Researcher: The target is a 4Fe-4S ferredoxin-type domain-containing protein from Chloroflexota. Its site spans helices, a short strand and loops, and the binder is an antibody Fv.

Target: MENTLRSERKATEPSRIVFNRDRCKGCSYCVYFCAKEVLEMSEETNQKGYLLPKVADESKCSGCRLCEAICPDFALRVISANADEEE

Starting Fv: VH: QVQLVQSGAEVKKPGSSVKVSCKASGGSFRNAVISWVRQAPGQGLEWMGGIIPMSDSANYAQKFQGRVTITADESTSTAYMELSSLRSEDTAVYYCARLDLTYDDDDGSPRMSGAIWGQGTTVTVSS VL: QSALTQPASVSASPGQSITISCTGTSSDVGRLYLVSWYQQHPGKAPKLLIFDDSKRPSGVSHRFSGSKSGNTASLTISGLQAEDEADYYCSSLARGAREVFGTGTKVTVL

Predicted complex (target, then binder):
Amino acid sequence: MENTLRSERKATEPSRIVFNRDRCKGCSYCVYFCAKEVLEMSEETNQKGYLLPKVADESKCSGCRLCEAICPDFALRVISANADEEE
Amino acid sequence: QVQLVQSGAEVKKPGSSVKVSCKASGGSFRNAVISWVRQAPGQGLEWMGGIIPMSDSANYAQKFQGRVTITADESTSTAYMELSSLRSEDTAVYYCARLDLTYDDDDGSPRMSGAIWGQGTTVTVSS
Amino acid sequence: QSALTQPASVSASPGQSITISCTGTSSDVGRLYLVSWYQQHPGKAPKLLIFDDSKRPSGVSHRFSGSKSGNTASLTISGLQAEDEADYYCSSLARGAREVFGTGTKVTVL
């Protein structure tokens, strides 16, 4: 069956990862243990001198929330773009 | 107090598949990283792939891509590694290893104290 | 992809110190990678000695220390003892929990 059964599908926005820069102490575990490789370490530091992670490719985020669960500093959250309006 | 217990030794014919289990006890299985590493006789350690149960995602070394499947079952705290199209050079000891993220109670710095290895599973591929 | 390069063997007398190097051949061992070190006695599973480049798990002797500079990681064993005779492997952890092991070093205590 070719793709003519549905000519278009509504794109689902990826989950977003939001950082509280002042809480992060740069352990880097959110980067290493993201199986989808959404995050990478940046060259930027916060005011206390800790090296910060950044989003490398947000479109790869599956929304699993592992990075949120393992962060010892509670320095990030995973926000689903559309999940707040659905159950 | 994490422990990993693997399934028993297997003798397989070329062209068949093997599925090795790795049952974890202690610690949070959902947050763990379960890696599979093999060691052929007289050879070094070779990473095959790994899975993070919470993300339900596995990554594989390029050498094994297409022949290996790694899965996890959270209800039984068990990871599995299946290697297909076996050849004689797949004769090895297959290890699972678990990396648990923990943090120092004094300063909150990360510790990886749960880098625990299973006992190994010998897979022999012969005619 | 490519195994990390380690010396094939190192030997020393009891009480001496040795250092084992670990260098990427096609990968960077630098700031974007976390290095671990493992000890393996014959017929046994590997045992973690060092993680996060330089940290020791509980129960690992302070005689083992790890460091990293540039693209080279090092394991130092001080006060060498007979039971330190074993194979030693480094590993490099990258994004996505991907891991590469070193070629391994046999340590002989003379």
């Amino acid at each position: 069956m070719e793709n003519t059964l549905r000519s278009e599908r509504k794109a689902t926005e990826p989950s977003r990862i939001v950082f509280n820069r002042d809480r992060c102490k740069g352990c880097s575990y959110c980067v290493y243990f993201c199986a989808k490789e959404v995050l990478e370490m940046s060259e930027e530091t916060n005011q206390k001198g800790y090296l910060l992670p950044k989003v490398a490719d947000e479109s790869k985020c599956s929304g699993c929330r592992l990075c949120e669960a393992i962060c010892p500093d509670f320095a990030l959250r995973v926000i689903s773009a559309n999940a707040d309006e659905e159950e | 107090q994490v422990q990993l217990v693997q399934s028993g030794a297997e003798v397989k014919k070329p062209g068949s598949s093997v599925k090795v289990s790795c049952k974890a006890s202690g610690g949070s299985f959902r947050n763990a990283v379960i890696s599979w590493v093999r060691q052929a006789p007289g050879q070094g350690l070779e990473w095959m792939g790994g899975i993070i149960p919470m993300s339900d995602s596995a990554n594989y070394a390029q050498k094994f891509q297409g022949r290996v499947t790694i899965t996890a079952d959270e209800s039984t705290s068990t990871a599995y590694m299946e290697l297909s199209s076996l050849r004689s050079e797949d004769t090895a000891v297959y290890y699972c290893a678990r990396l648990d993220l923990t943090y120092d109670d004094d300063d909150g710095s990360p510790r990886m104290s749960g880098a625990i290895w299973g006992q190994g599973t010998t897979v022999t591929v012969s005619s | 992809q490519s195994a990390l390069t380690q010396p094939a063997s190192v030997s020393a007398s009891p009480g001496q110190s040795i250092t084992i190097s670990c260098t990427g051949t096609s990968s960077d061992v630098g700031r974007l990678y976390l290095v671990s070190w493992y000890q393996q006695h014959p017929g046994k599973a590997p045992k973690l000695l060092i993680f996060d480049d330089s940290k020791r798990p509980s129960g690992v002797s302070h005689r083992f220390s790890g460091s990293k500079s540039g693209n080279t990681a090092s394991l130092t064993i001080s006060g060498l003892q007979a039971e330190d005779e074993a194979d030693y492997y480094c590993s490099s952890l990258a994004r996505g929990a991907r891991e590469v092991f070193g070629t391994g070093t046999k340590v002989t205590v003379l």

Modeller: All structures and binding effects here come from computation, not experiment. Numbering is sequential along each chain; binder residues carry VH or VL, and unlabelled ones are the target's. The template is the best design so far.

Researcher: VH Ser55 touches Cys64, VH Tyr103 meets Pro72 and hydrogen-bonds to Ile70's backbone, and VL Leu34 touches Tyr32. What about VH Ser55 to Asn, VH Tyr103 to Thr and VL Leu34 to Phe?

Modeller: That is predicted to be severely damaging, with no reliable complex. Threonine may be too short to reach Ile70, though any of the three could be responsible.

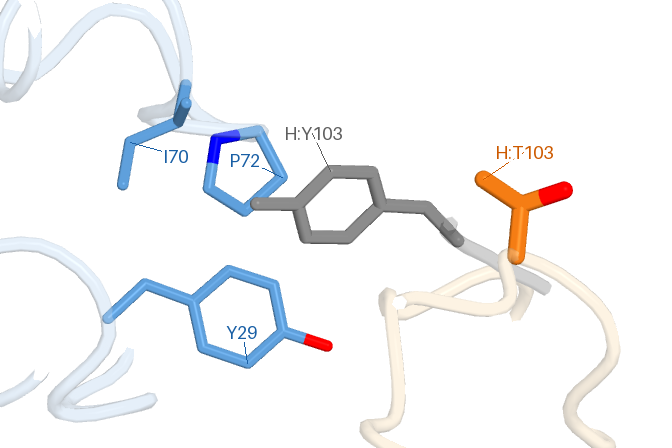
VH Tyr103 to Thr, old side chain gray and new orange, with target Tyr29, Ile70 and Pro72 in blue. Each close-up shows one of several predicted models, with close polar atoms joined by dashes; a bond that most other predictions lack is treated as absent in the text.

Researcher: And VH Ile52 to Tyr with VH Leu101 to Met? The isoleucine contacts Phe33 and Leu66, the leucine Tyr29, Phe33 and Ile70.

Modeller: The pair is predicted to be very damaging. No dependable pose emerges; perhaps the combination disrupts packing around Phe33.

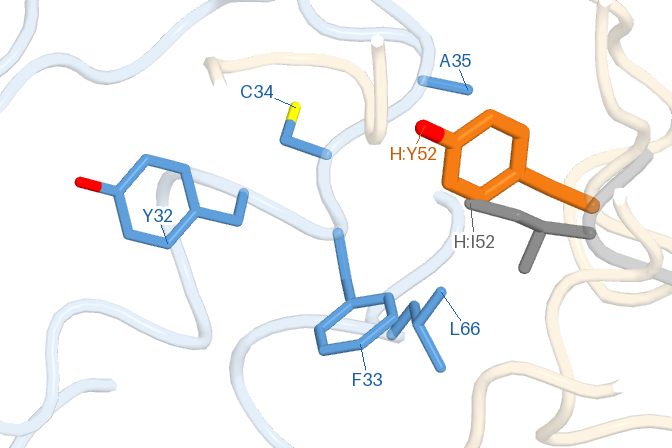
VH Ile52 to Tyr, with target Phe33 and Leu66.

Researcher: Take VL Leu34 to Ile, VL Ala94 to Gly and VL Ala97 to Leu. The originals meet Tyr32 through packing, a glancing touch and a backbone hydrogen bond, respectively.

Modeller: Predicted to be advantageous, this becomes the template. VL Ile34 contacts Ser28 and Tyr29, VL Gly94 grazes Val31 and Tyr32, and VL Leu97 keeps the bond while reaching Phe33 and Ala35. Extra nonpolar burial plausibly helps.

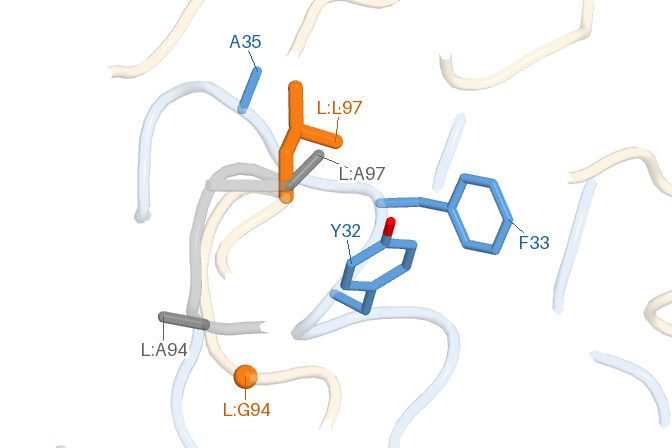
VL Ala97 to Leu and VL Ala94 to Gly, with target Tyr32, Phe33 and Ala35.

Researcher: VH Pro110 lies against Ile70, Cys71 and Pro72; VL Arg31 hydrogen-bonds to Ser42's backbone. What of VH Pro110 to Phe with VL Arg31 to His?

Modeller: They are predicted to be highly damaging. Without a trustworthy pose, the cause stays unclear.

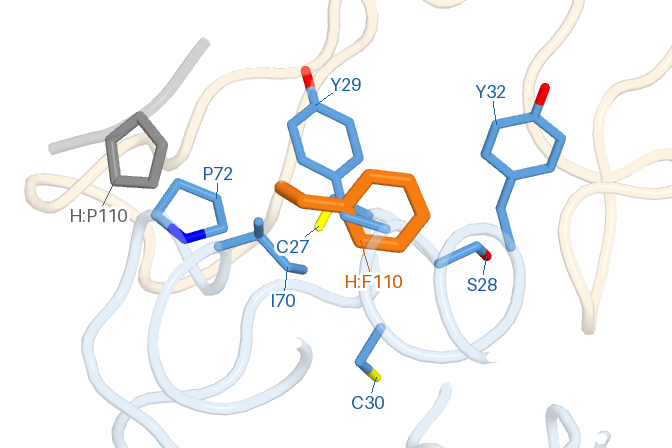
VH Pro110 to Phe, overlaid on the template's pose, with target Tyr29, Ile70 and Pro72.

Researcher: Consider VL Ile34 to Leu, VL Leu93 to Asp and VL Leu97 to Ala. The first touches Ser28 and Tyr29, the second Tyr32, the third Tyr32, Phe33 and Ala35.

Modeller: This design is predicted to be severely damaging. These positions keep the tyrosines but lose Ser28, Phe33 and Ala35. Reduced packing and a partly buried carboxylate may both cost.

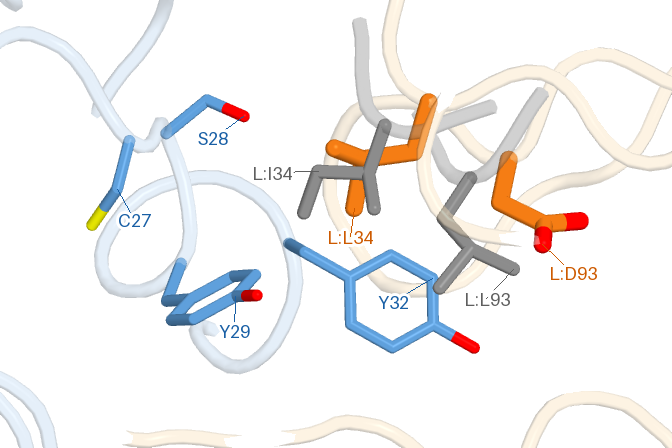
VL Ile34 to Leu and VL Leu93 to Asp, with target Tyr29 and Tyr32.

Researcher: VH Asn59 hydrogen-bonds to Ala35's backbone, and VL Gly94 grazes Val31 and Tyr32. How do VH Asn59 to His and VL Gly94 to Met fare?

Modeller: They are predicted to be very damaging, leaving no credible pose. Histidine might break the bond, or methionine crowd its loop.

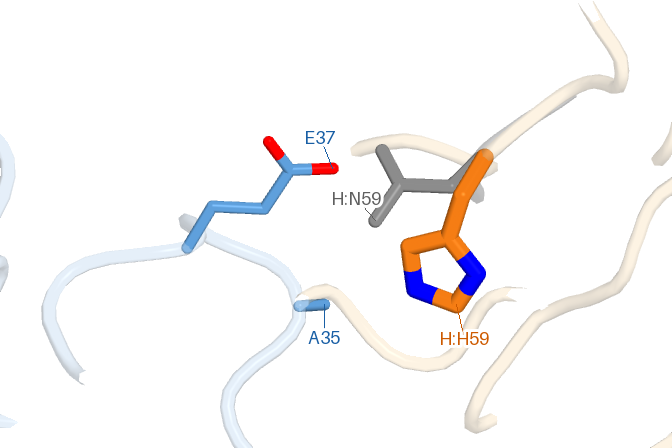
VH Asn59 to His, overlaid on the template's pose, with target Ala35 and Glu37.

Researcher: And VH Ser109 to Arg with VL Leu93 to Arg? The serine touches Pro72 and Phe74, the leucine Tyr32.

Modeller: The pair is predicted to be advantageous and joins the template. Both keep those contacts, and VH Arg109 adds a hydrogen bond to Pro72's backbone and a salt bridge with Asp73. Arginine probably suits because its stem packs while its tip reaches polar partners.

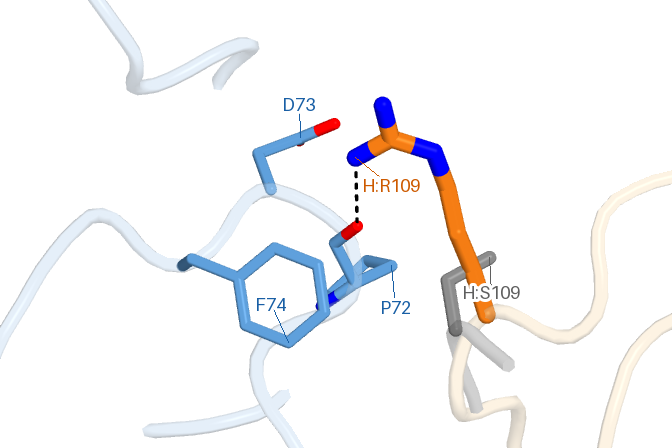
VH Ser109 to Arg, with target Pro72, Asp73 and Phe74.

Researcher: VH Arg30 has no stable contact, while VH Ile52 touches Phe33 and Leu66. What about VH Arg30 to His with VH Ile52 to Phe?

Modeller: That is predicted to be tolerated, with little change, so the template stays. VH Phe52 meets the same partners, suggesting room for a nonpolar ring.

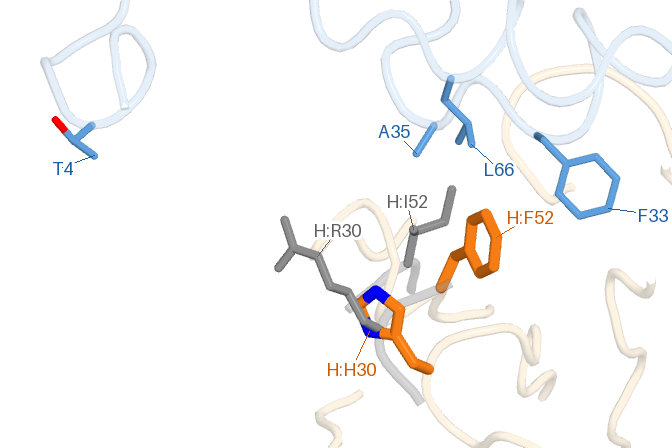
VH Ile52 to Phe and VH Arg30 to His, with target Phe33 and Leu66.

Researcher: Take VL Gly94 to Gln, VL Leu97 to Arg and VL Arg98 to His. The glycine grazes Tyr32, the leucine contacts Tyr32, Phe33 and Ala35, and the arginine pairs with Glu37.

Modeller: Together they are predicted to be damaging. The pose shifts, VL Arg97 pairs with Glu8, and the other two only brush Tyr32. Losing the Glu37 bridge and Ala35 packing may outweigh that gain.

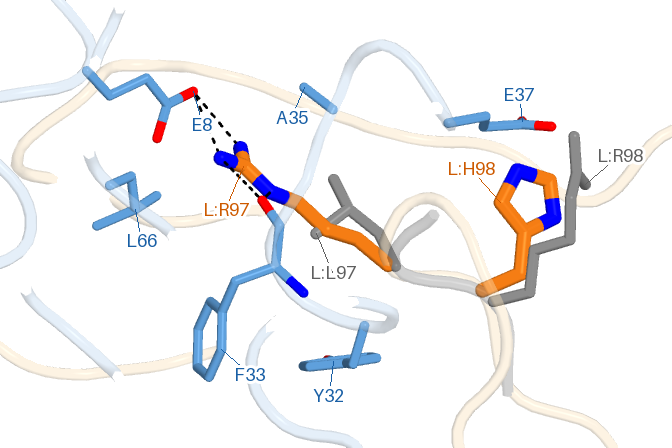
VL Leu97 to Arg and VL Arg98 to His, with target Glu8, Tyr32 and Glu37.

Researcher: What about VH Asn59 to Thr, VH Leu101 to Gln and VL Asp52 to Phe? The originals respectively bond to Ala35's backbone, touch Ile70 and hydrogen-bond to Tyr29.

Modeller: This is predicted to be highly damaging, and no convincing complex forms. Two hydrogen bonds and a hydrophobic contact are plausibly at stake.

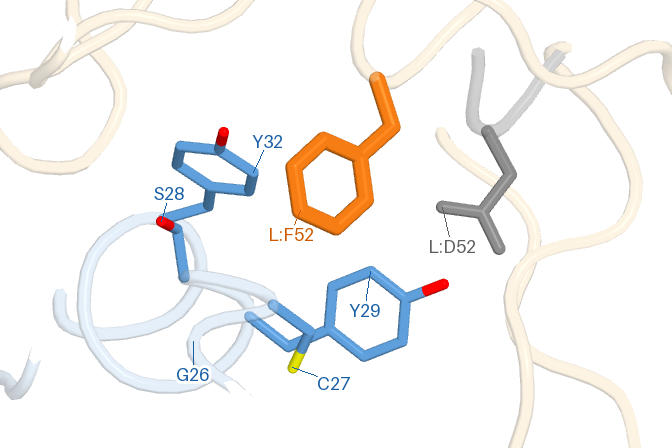
VL Asp52 to Phe, with target Ser28 and Tyr29.

Researcher: VH Val33 rests against Tyr32 and Phe33; VH Ser57 skims Ala35 and Lys36. And VH Val33 to Trp with VH Ser57 to Asp?

Modeller: The design is predicted to be tolerated, leaving the template unchanged. In a shifted pose, tryptophan has no steady partner, while aspartate touches Lys36 and hydrogen-bonds to Ser62. Gains and losses may cancel.

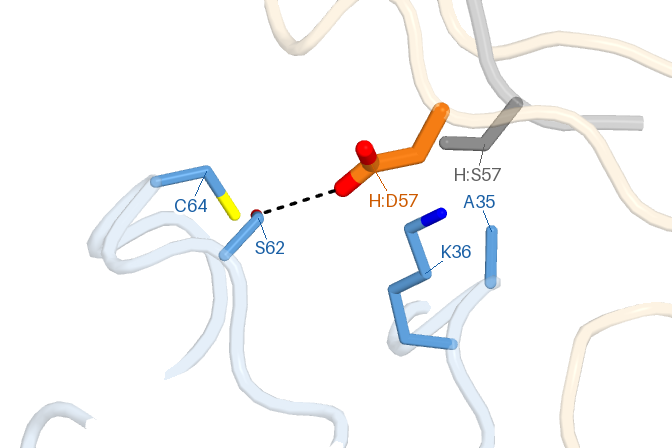
VH Ser57 to Asp, with target Lys36 and Ser62.

Researcher: Consider VL Leu97 to Arg with VL Arg98 to Ser, where leucine contacts Tyr32, Phe33 and Ala35 and arginine bridges to Glu37.

Modeller: These mutations are predicted to be severely damaging, with no reliable pose. Removing the Glu37 bridge is again suspect, but so is putting charge beside Phe33.

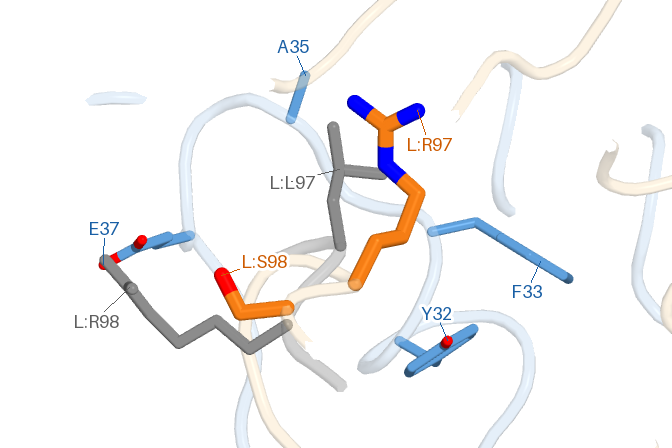
VL Leu97 to Arg and VL Arg98 to Ser, with target Phe33 and Glu37.

Researcher: VH Ser57 skims Ala35 and Lys36, and VL Asp52 hydrogen-bonds to Tyr29. What of VH Ser57 to Tyr with VL Asp52 to Leu?

Modeller: That is predicted to be very damaging. VH Tyr57 meets Lys36, and VL Leu52 touches Tyr29 without bonding. The missing hydrogen bond is a likely cause, though not isolated.

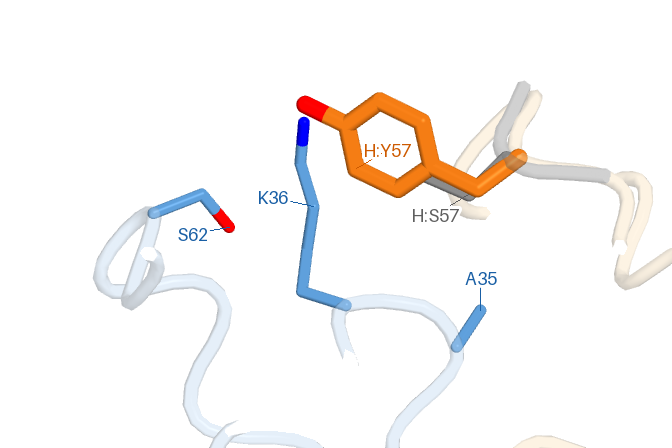
VH Ser57 to Tyr, with target Ala35, Lys36 and Ser62.

Researcher: And VH Leu99 to Met with VL Gly94 to Tyr? The leucine contacts Tyr32 and Phe33; the glycine grazes Tyr32.

Modeller: The combination is predicted to be damaging. Methionine keeps both contacts and tyrosine reaches Val31 and Met41, but VH Asn59 trades its Ala35 bond for Glu37, and VH Val33 loses Tyr32. Added bulk may unsettle the interface.

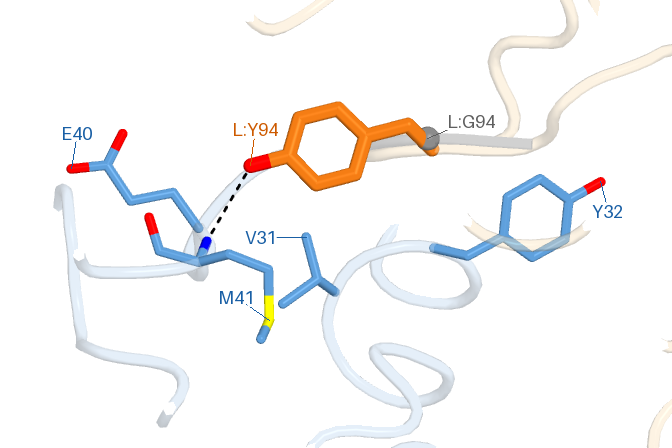
VL Gly94 to Tyr, with target Val31 and Met41.

Researcher: VH Ser55 now lacks a steady partner, and VH Pro110 touches Ile70, Pro72 and Phe74. How about VH Ser55 to Asp with VH Pro110 to Tyr?

Modeller: This is predicted to be advantageous and becomes the template. VH Asp55 brushes Lys36 and nearby residues, while VH Tyr110 lies against Ala69 with a backbone-to-backbone hydrogen bond. That bond may help, although VH Arg109 loses its Pro72 bond and Asp73 bridge. The contacts don't explain the contrast with the earlier VH Phe110 design, whose template and companion mutation differ.

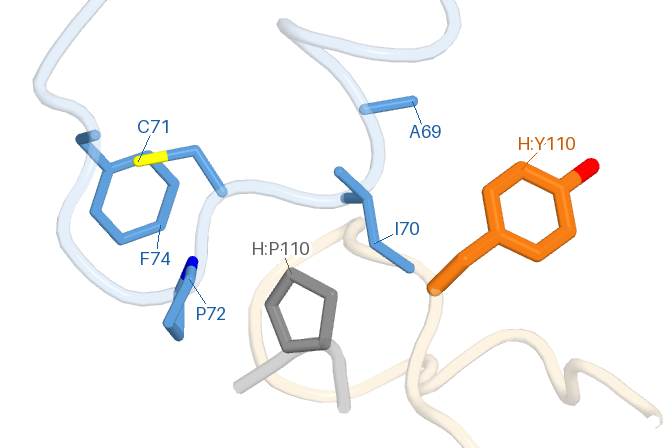
VH Pro110 to Tyr, with target Ala69, Ile70 and Pro72.

Researcher: Which design is best overall?

Modeller: That one, predicted to bind far better than the start. It carries VH Asp55, VH Arg109, VH Tyr110, VL Ile34, VL Arg93, VL Gly94 and VL Leu97.

Final Fv: VH: QVQLVQSGAEVKKPGSSVKVSCKASGGSFRNAVISWVRQAPGQGLEWMGGIIPMDDSANYAQKFQGRVTITADESTSTAYMELSSLRSEDTAVYYCARLDLTYDDDDGRYRMSGAIWGQGTTVTVSS VL: QSALTQPASVSASPGQSITISCTGTSSDVGRLYIVSWYQQHPGKAPKLLIFDDSKRPSGVSHRFSGSKSGNTASLTISGLQAEDEADYYCSSRGRGLREVFGTGTKVTVL

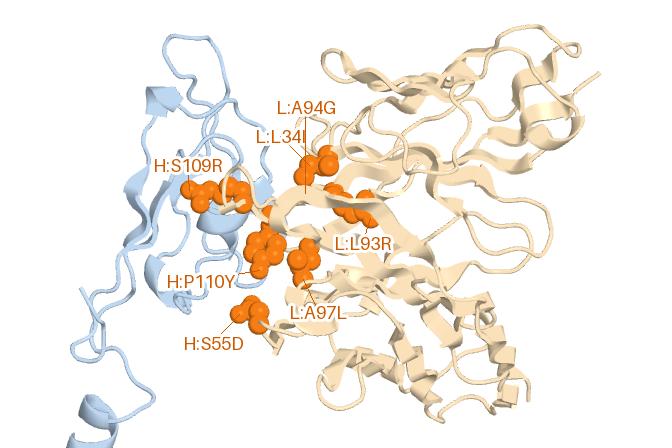
The final complex, target pale blue and binder pale orange, with side chains changed from the start as orange spheres.

Researcher: What does this target want from a binder?

Modeller: The predictions favor nonpolar side chains around Tyr29, Tyr32 and Phe33, notably VH Ile52, VH Leu99, VH Leu101, VL Ile34 and VL Leu97. They favor keeping polar anchors: VL Asp52 to Tyr29, VH Asn59 to Ala35's backbone, VL Arg95 to Glu40 and VL Arg98 to Glu37. VL Arg93 appears to suit Tyr32, while VH Arg109 and VH Tyr110 engage the backbone at Glu68 and Ala69.

They disfavor enlarging VL Gly94, making VL Asp52 hydrophobic, and replacing VL Leu97 and VL Arg98 together. Every design combines mutations, so each single-position preference remains an inference.